Student: The target is a bacterial cyclase with this sequence: MPFVVRIEHSVPSFEKWKQAFDGDPADRKGSGVRRYQILRPQDDPNYVMIDLEFDTAGDAERFLRALERIWSGAGKAFMHNARARVAARVEAKEL

The starting nanobody is: QVQLQESGGGLVQPGGSLRLSCAASGTTSSSHSGGWYRQAPGKERELVASIFGDFITFYAESVEGRFTISRDNVKNTLYLQMNSLKPEDTAMYYCRDKKSDSWGQGTQVTVSS

How does it sit?

Tutor: All structures and binding effects here are computed estimates that experiments would have to confirm. Numbering is sequential along each chain, not by an antibody scheme.

The binder's CDR2 lays Phe52, Phe55, Ile56 and Phe58 across a surface including target Ala20, Pro25, Ile70 and Phe78. Binder Ser33 and Ser50 hydrogen-bond to the backbone of target Gly23 and Pro25, respectively. Binder Tyr37, Arg96 and Lys98 engage target Asp27, and Lys98 also pairs with target Asp24.

Student: Does substituting the binder's phenylalanine 58 to leucine undermine that fit?

Tutor: Yes, it is predicted to. The ring covers target Pro25, Ala26, Ala66 and Ile70, whereas the mutant has no reliable placement. The smaller leucine may fill that patch poorly.

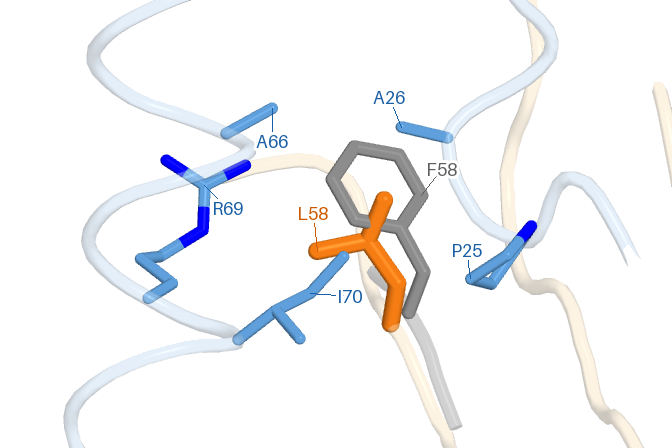
Phenylalanine 58 to leucine near target Pro25 and Ile70, with the old side chain gray, the new orange and target residues blue. Dashes in these pictures mark polar contacts in a single prediction; the text counts only contacts that most of the models share.

Student: Does serine 50 to valine with isoleucine 56 to leucine retain, exceed or fall short of the starting binding?

Tutor: It falls far short in the prediction, with no convincing pose. Valine lacks a hydroxyl for bonding to target Pro25, and leucine reshapes a contact with target Ala20, Pro25 and Phe78. Either could contribute.

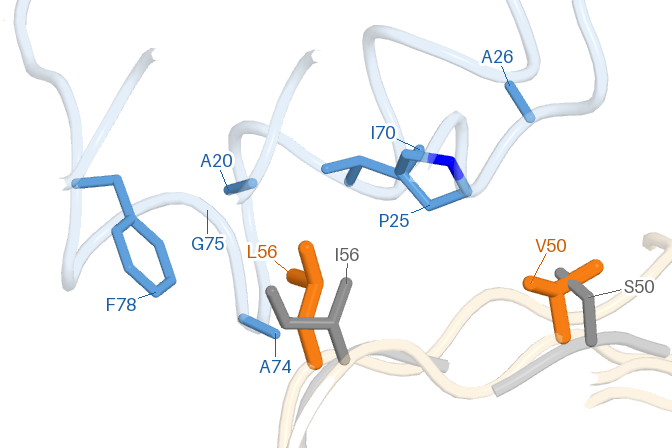
Serine 50 to valine and isoleucine 56 to leucine near target Pro25 and Phe78.

Student: Is isoleucine 56 to phenylalanine with phenylalanine 58 to isoleucine a gain or a loss?

Tutor: A large predicted loss, and the docking becomes uncertain. Both original residues rest on target Pro25. Swapping them preserves overall hydrophobicity, so shape probably matters.

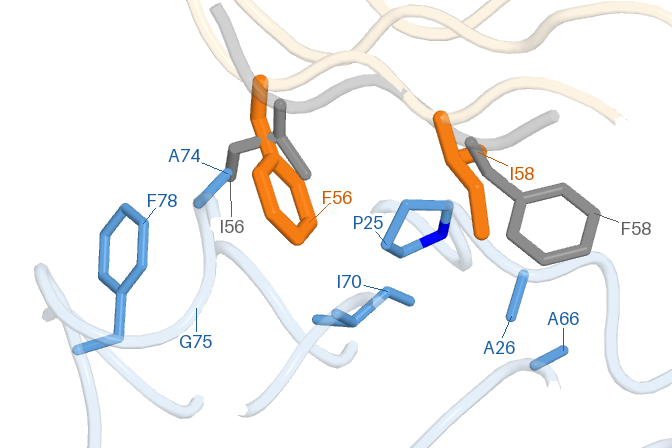
Isoleucine 56 to phenylalanine and phenylalanine 58 to isoleucine near target Pro25, Ile70 and Phe78.

Student: Do glycine 34 to methionine, phenylalanine 58 to isoleucine and lysine 98 to arginine compromise recognition?

Tutor: No, modelled recognition is about the same. Met34 makes no stable contact, and Ile58 keeps target Pro25, Ala26 and Ile70 but loses Ala66. Binder Leu47 also leaves target Ala26. Arg98 preserves both salt bridges and adds a hydrogen bond to target Asp24's backbone, perhaps compensating. The start remains the running best.

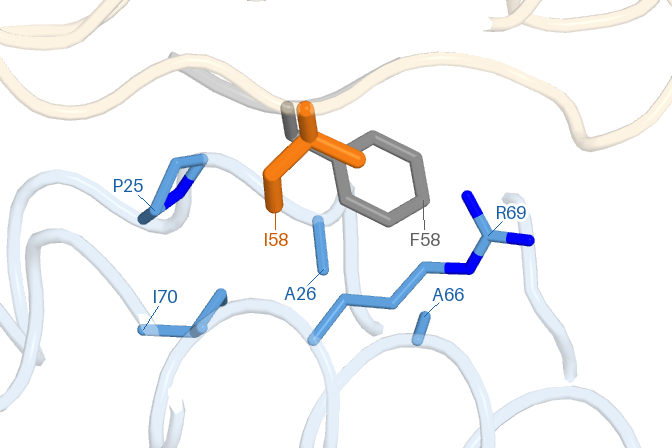
Phenylalanine 58 to isoleucine near target Pro25, Ala26 and Ile70.

Student: Evaluate phenylalanine 52 to asparagine, tyrosine 59 to aspartate and lysine 98 to histidine: better, worse or equivalent?

Tutor: A far worse predicted binder, with no dependable pose. It gives up the ring against target Gln19, Ala20 and Gly23, and mostly neutral histidine is probably a poor partner for the target's aspartates. The individual effects cannot be separated.

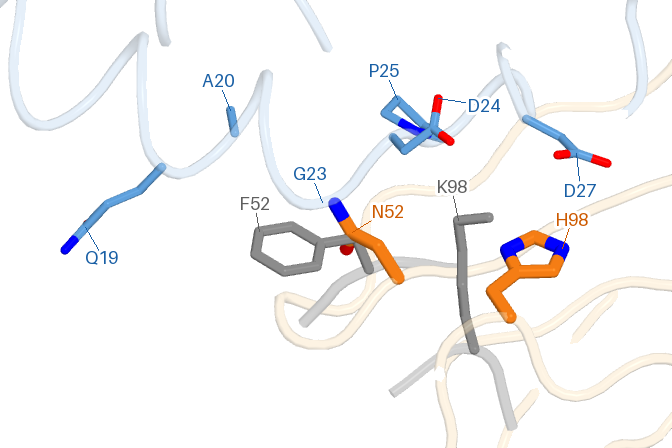
Phenylalanine 52 to asparagine and lysine 98 to histidine near target Ala20, Asp24 and Asp27.

Student: Does tyrosine 59 to glutamine undermine the running best?

Tutor: No, it is expected to keep pace, though it is not adopted. Both residues bond to target Arg69 through their backbone, which needs no particular side chain.

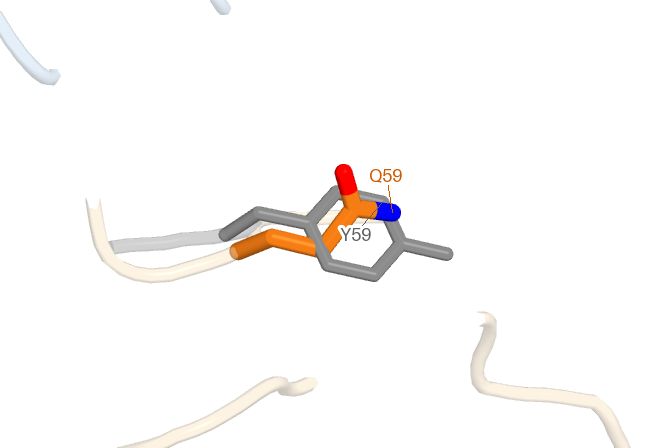
Tyrosine 59 to glutamine, with no target residue close enough to draw.

Student: Does serine 50 to phenylalanine with phenylalanine 58 to leucine retain binding?

Tutor: It roughly retains predicted binding, but in a different pose. Phe50 trades the hydrogen bond for packing against target Gly23 and Pro25, while Leu58 moves to target Ala74 and Phe78. The running best is unchanged.

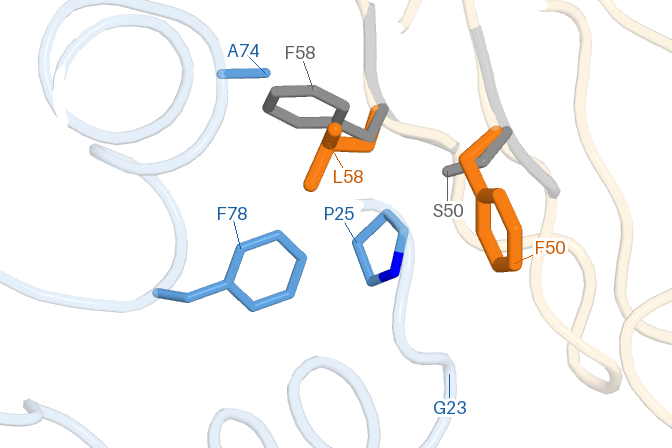
Serine 50 to phenylalanine and phenylalanine 58 to leucine near target Pro25 and Phe78, with the old binder laid onto the new pose.

Student: Serine 29 to phenylalanine, serine 31 to aspartate and isoleucine 56 to leucine: gain or loss?

Tutor: A computed gain, making this mutant the running best. Positions 29 and 31 have no lasting target contact before or after. Leu56 keeps target Ala20, Pro25 and Phe78 and adds Ala74. That broader nonpolar contact may help, but no single substitution can take the credit.

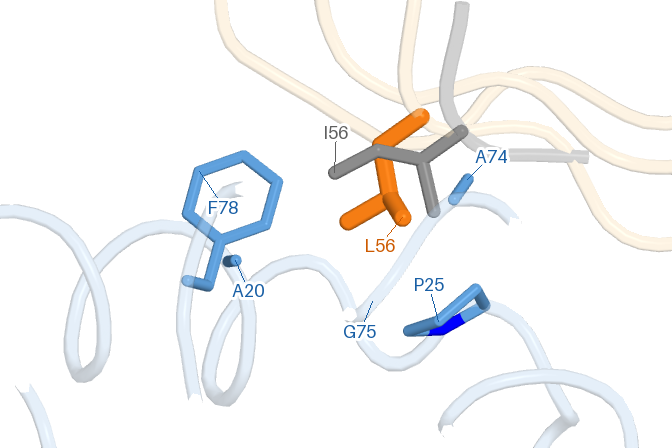
Isoleucine 56 to leucine near target Ala20, Pro25, Ala74 and Phe78.

Student: On this background, does phenylalanine 58 to leucine compromise recognition?

Tutor: Yes, predicted recognition suffers badly. The ring spans target Pro25, Ala26, Ala66, Arg69 and Ile70, and leucine again leaves the placement uncertain, perhaps because it cannot bridge loop and helix as well.

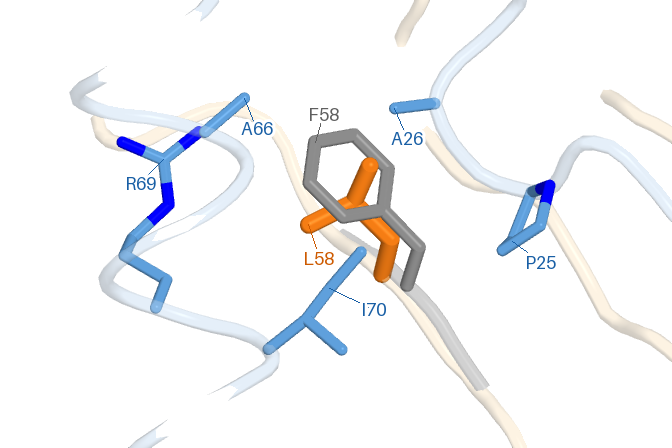
Phenylalanine 58 to leucine near target Pro25, Ala66 and Arg69.

Student: Is glycine 53 to leucine better, worse or equivalent?

Tutor: About equivalent in the model, and not kept. Glycine has no regular contact, and leucine only grazes target Gln19, probably burying too little surface to matter.

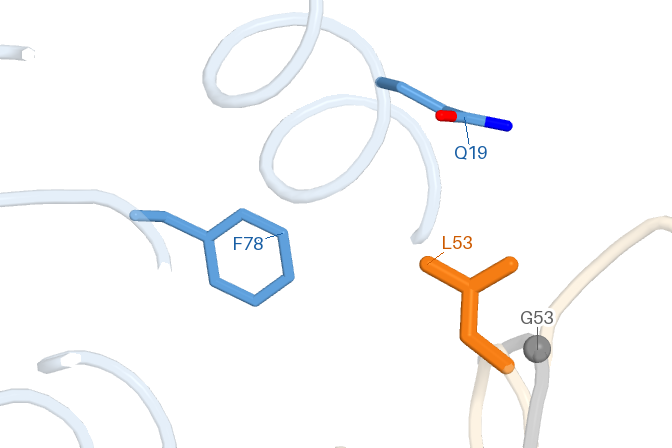
Glycine 53 to leucine near target Gln19 and Phe78.

Student: Do serine 33 to histidine and serine 50 to methionine undermine the running best?

Tutor: Yes, predicted binding drops sharply, and no clear pose emerges. The serines hydrogen-bond to the backbone of target Gly23 and Pro25, and these larger replacements plausibly disrupt that close approach.

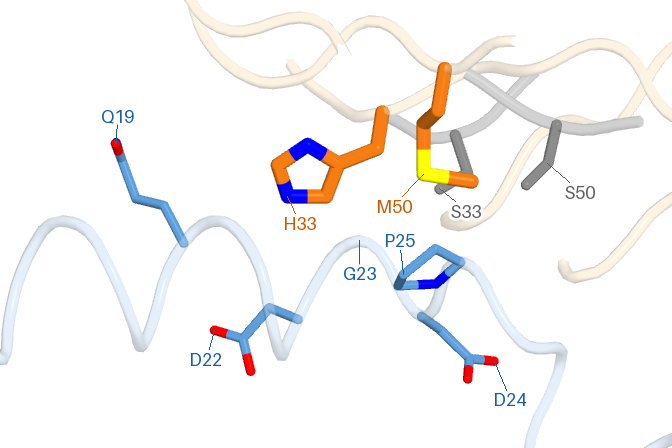
Serine 33 to histidine and serine 50 to methionine near target Gly23 and Pro25.

Student: Does glycine 53 to leucine with tyrosine 59 to asparagine match, exceed or fall short of the running best?

Tutor: It exceeds it in predicted binding, and both substitutions carry forward. Leu53 now nestles against target Gln19, Ala20 and Phe78, while Asn59 keeps the backbone bond to target Arg69. Binder Ser50 and Phe52 gain packing against target Pro25, while binder Phe52, Phe55 and Leu56 release target Gln19, Phe78 and Ala20, respectively. Since Leu53 alone changes little, Asn59 may help the loop settle differently.

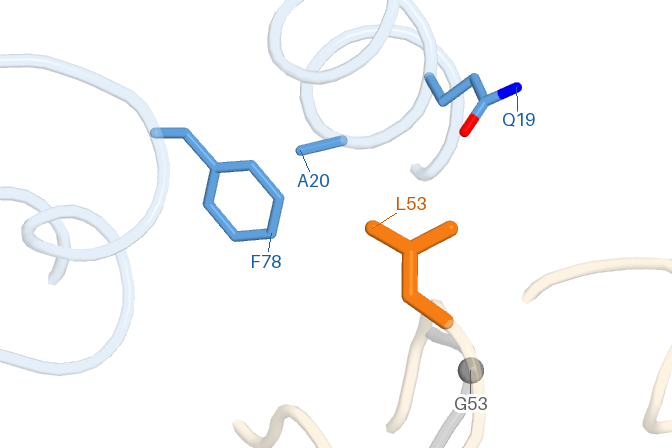
Glycine 53 to leucine near target Gln19, Ala20 and Phe78.

Student: Is threonine 57 to histidine a gain or a loss?

Tutor: A modelled loss. Threonine brushes target Ala74, while histidine finds no steady partner. Binder Ser50 and Phe52 lose their packing against target Pro25, and Leu53 leaves target Gln19. Although Phe52 regains target Gln19 and Leu56 regains target Ala20, the loop may sit less well overall.

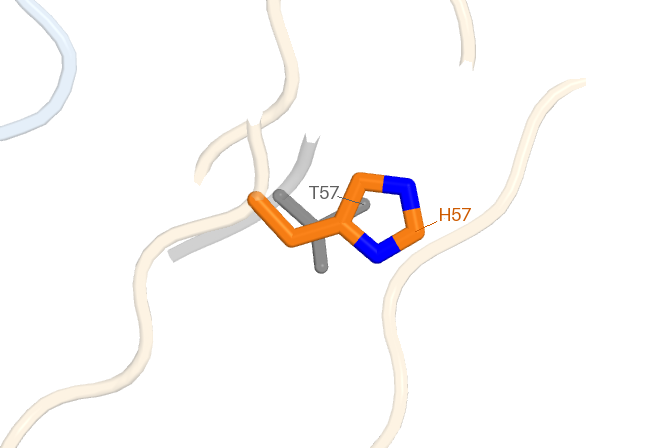
Threonine 57 to histidine, with no target residue close enough to draw.

Student: Does phenylalanine 55 to aspartate compromise recognition?

Tutor: No, predicted recognition improves, and this mutant becomes the running best. Neither residue consistently touches the target here, so the contacts do not explain the gain.

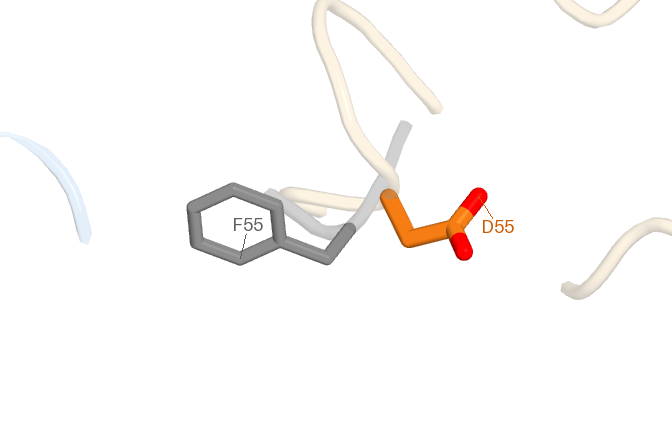
Phenylalanine 55 to aspartate, with no target residue close enough to draw.

Student: Evaluate phenylalanine 52 to asparagine, leucine 56 to aspartate and phenylalanine 58 to leucine.

Tutor: A much worse binder by prediction, lacking a trustworthy pose. The original side chains cover target Ala20, Pro25, Ile70 and Phe78, among others. Removing two rings and introducing a charge probably suits that nonpolar surface badly.

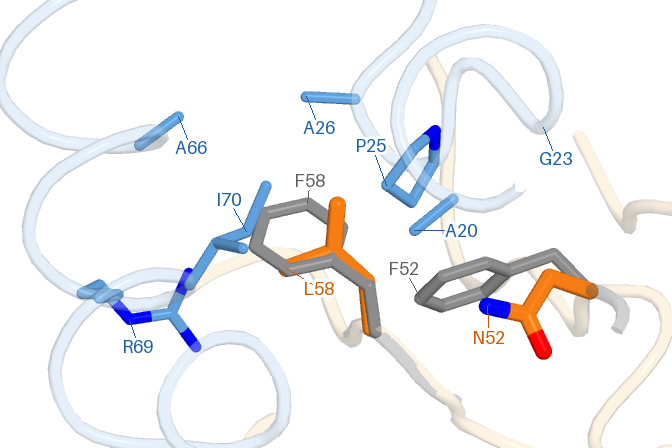
Phenylalanine 52 to asparagine and phenylalanine 58 to leucine near target Ala20, Pro25 and Ile70, with the mutant laid onto the earlier pose.

Student: Does lysine 98 to tyrosine undermine the running best?

Tutor: Yes, severely in the prediction, leaving the pose unresolved. Lysine forms salt bridges with target Asp24 and Asp27, which neutral tyrosine cannot. With arginine tolerated in an earlier combination, positive charge seems to be what counts.

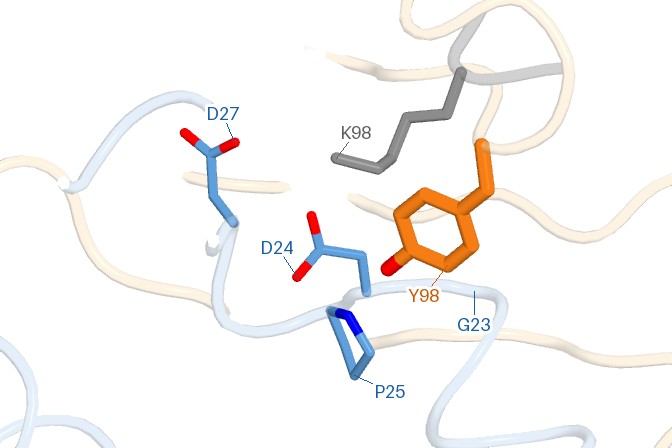
Lysine 98 to tyrosine near target Asp24 and Asp27.

Student: Does serine 50 to glutamate retain binding?

Tutor: Its computed binding falls far short, with no reliable docking. Serine fits against target Pro25 and bonds to its backbone. Glutamate cannot donate that bond, and may be repelled by target Asp24 and Asp27.

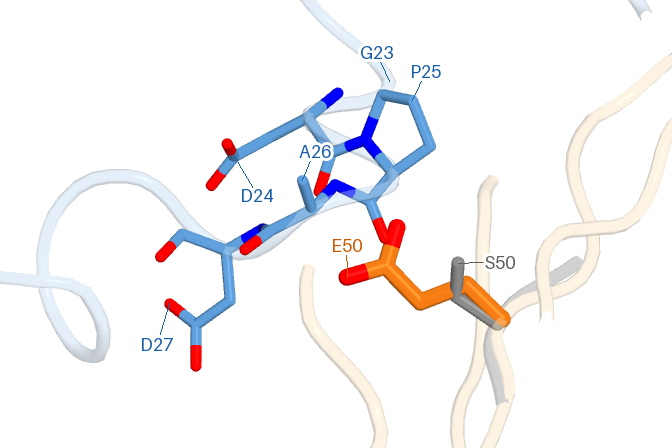
Serine 50 to glutamate near target Asp24, Pro25 and Asp27, with the mutant laid onto the earlier pose.

Student: Phenylalanine 52 to methionine, leucine 53 to tryptophan and leucine 56 to phenylalanine: gain or loss?

Tutor: A large predicted loss. Met52 keeps the same partners and Phe56 adds target Pro25 and Ile70, but Trp53 holds only target Gln19, losing Ala20 and Phe78. Binder Lys98 also loses its salt bridge to target Asp27. The added bulk may disturb the wider fit.

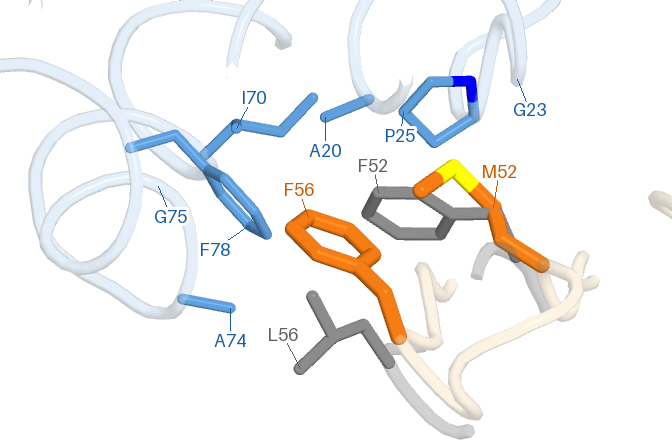
Phenylalanine 52 to methionine and leucine 56 to phenylalanine near target Ala20, Pro25 and Phe78.

Student: Do serine 50 to isoleucine and lysine 98 to tyrosine compromise recognition?

Tutor: Yes, modelled recognition is heavily compromised, and the placement is doubtful. The hydroxyl facing target Pro25 and the charge facing target Asp24 and Asp27 both disappear. Tyr98 alone is already very damaging, so isoleucine's share is unclear.

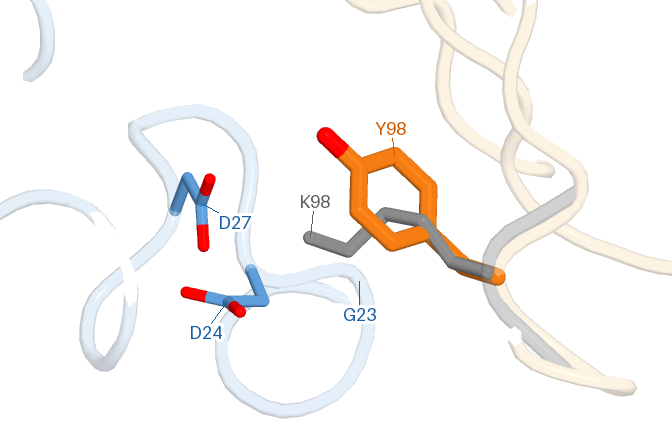
Lysine 98 to tyrosine near target Asp24 and Asp27, with the mutant laid onto the earlier pose.

Student: Which design is best overall?

Tutor: The one that adds Phe29, Asp31, Leu53, Asp55, Leu56 and Asn59 to the start: QVQLQESGGGLVQPGGSLRLSCAASGTTFSDHSGGWYRQAPGKERELVASIFLDDLTFNAESVEGRFTISRDNVKNTLYLQMNSLKPEDTAMYYCRDKKSDSWGQGTQVTVSS

It is predicted to bind far better than the starting design, with a confidently modelled interface.

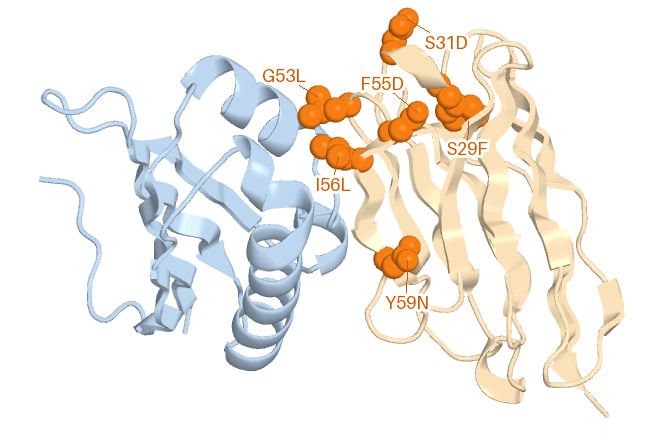
The final complex, with the target pale blue, the binder pale orange and side chains that differ from the start as orange spheres.

Student: What does this target want from a binder?

Tutor: The predictions favor a fitted hydrophobic CDR2 face: Phe52 and Phe58 around target Pro25, with Leu53 and Leu56 against target Phe78. They favor positive charge at binder position 98 for target Asp24 and Asp27, alongside binder Arg96 and Tyr37. Small hydrogen-bonding serines at binder positions 33 and 50 suit the target's backbone. Target Arg69 is held by binder Glu64 and the backbone of Asn59.

They argue against removing the charge at 98, shrinking Phe58 to leucine on its own, placing histidine at 57, or making the hydrophobic face polar or much bulkier. Replacing Ser50 is also risky, since the only such mutant that keeps pace adopts a different pose.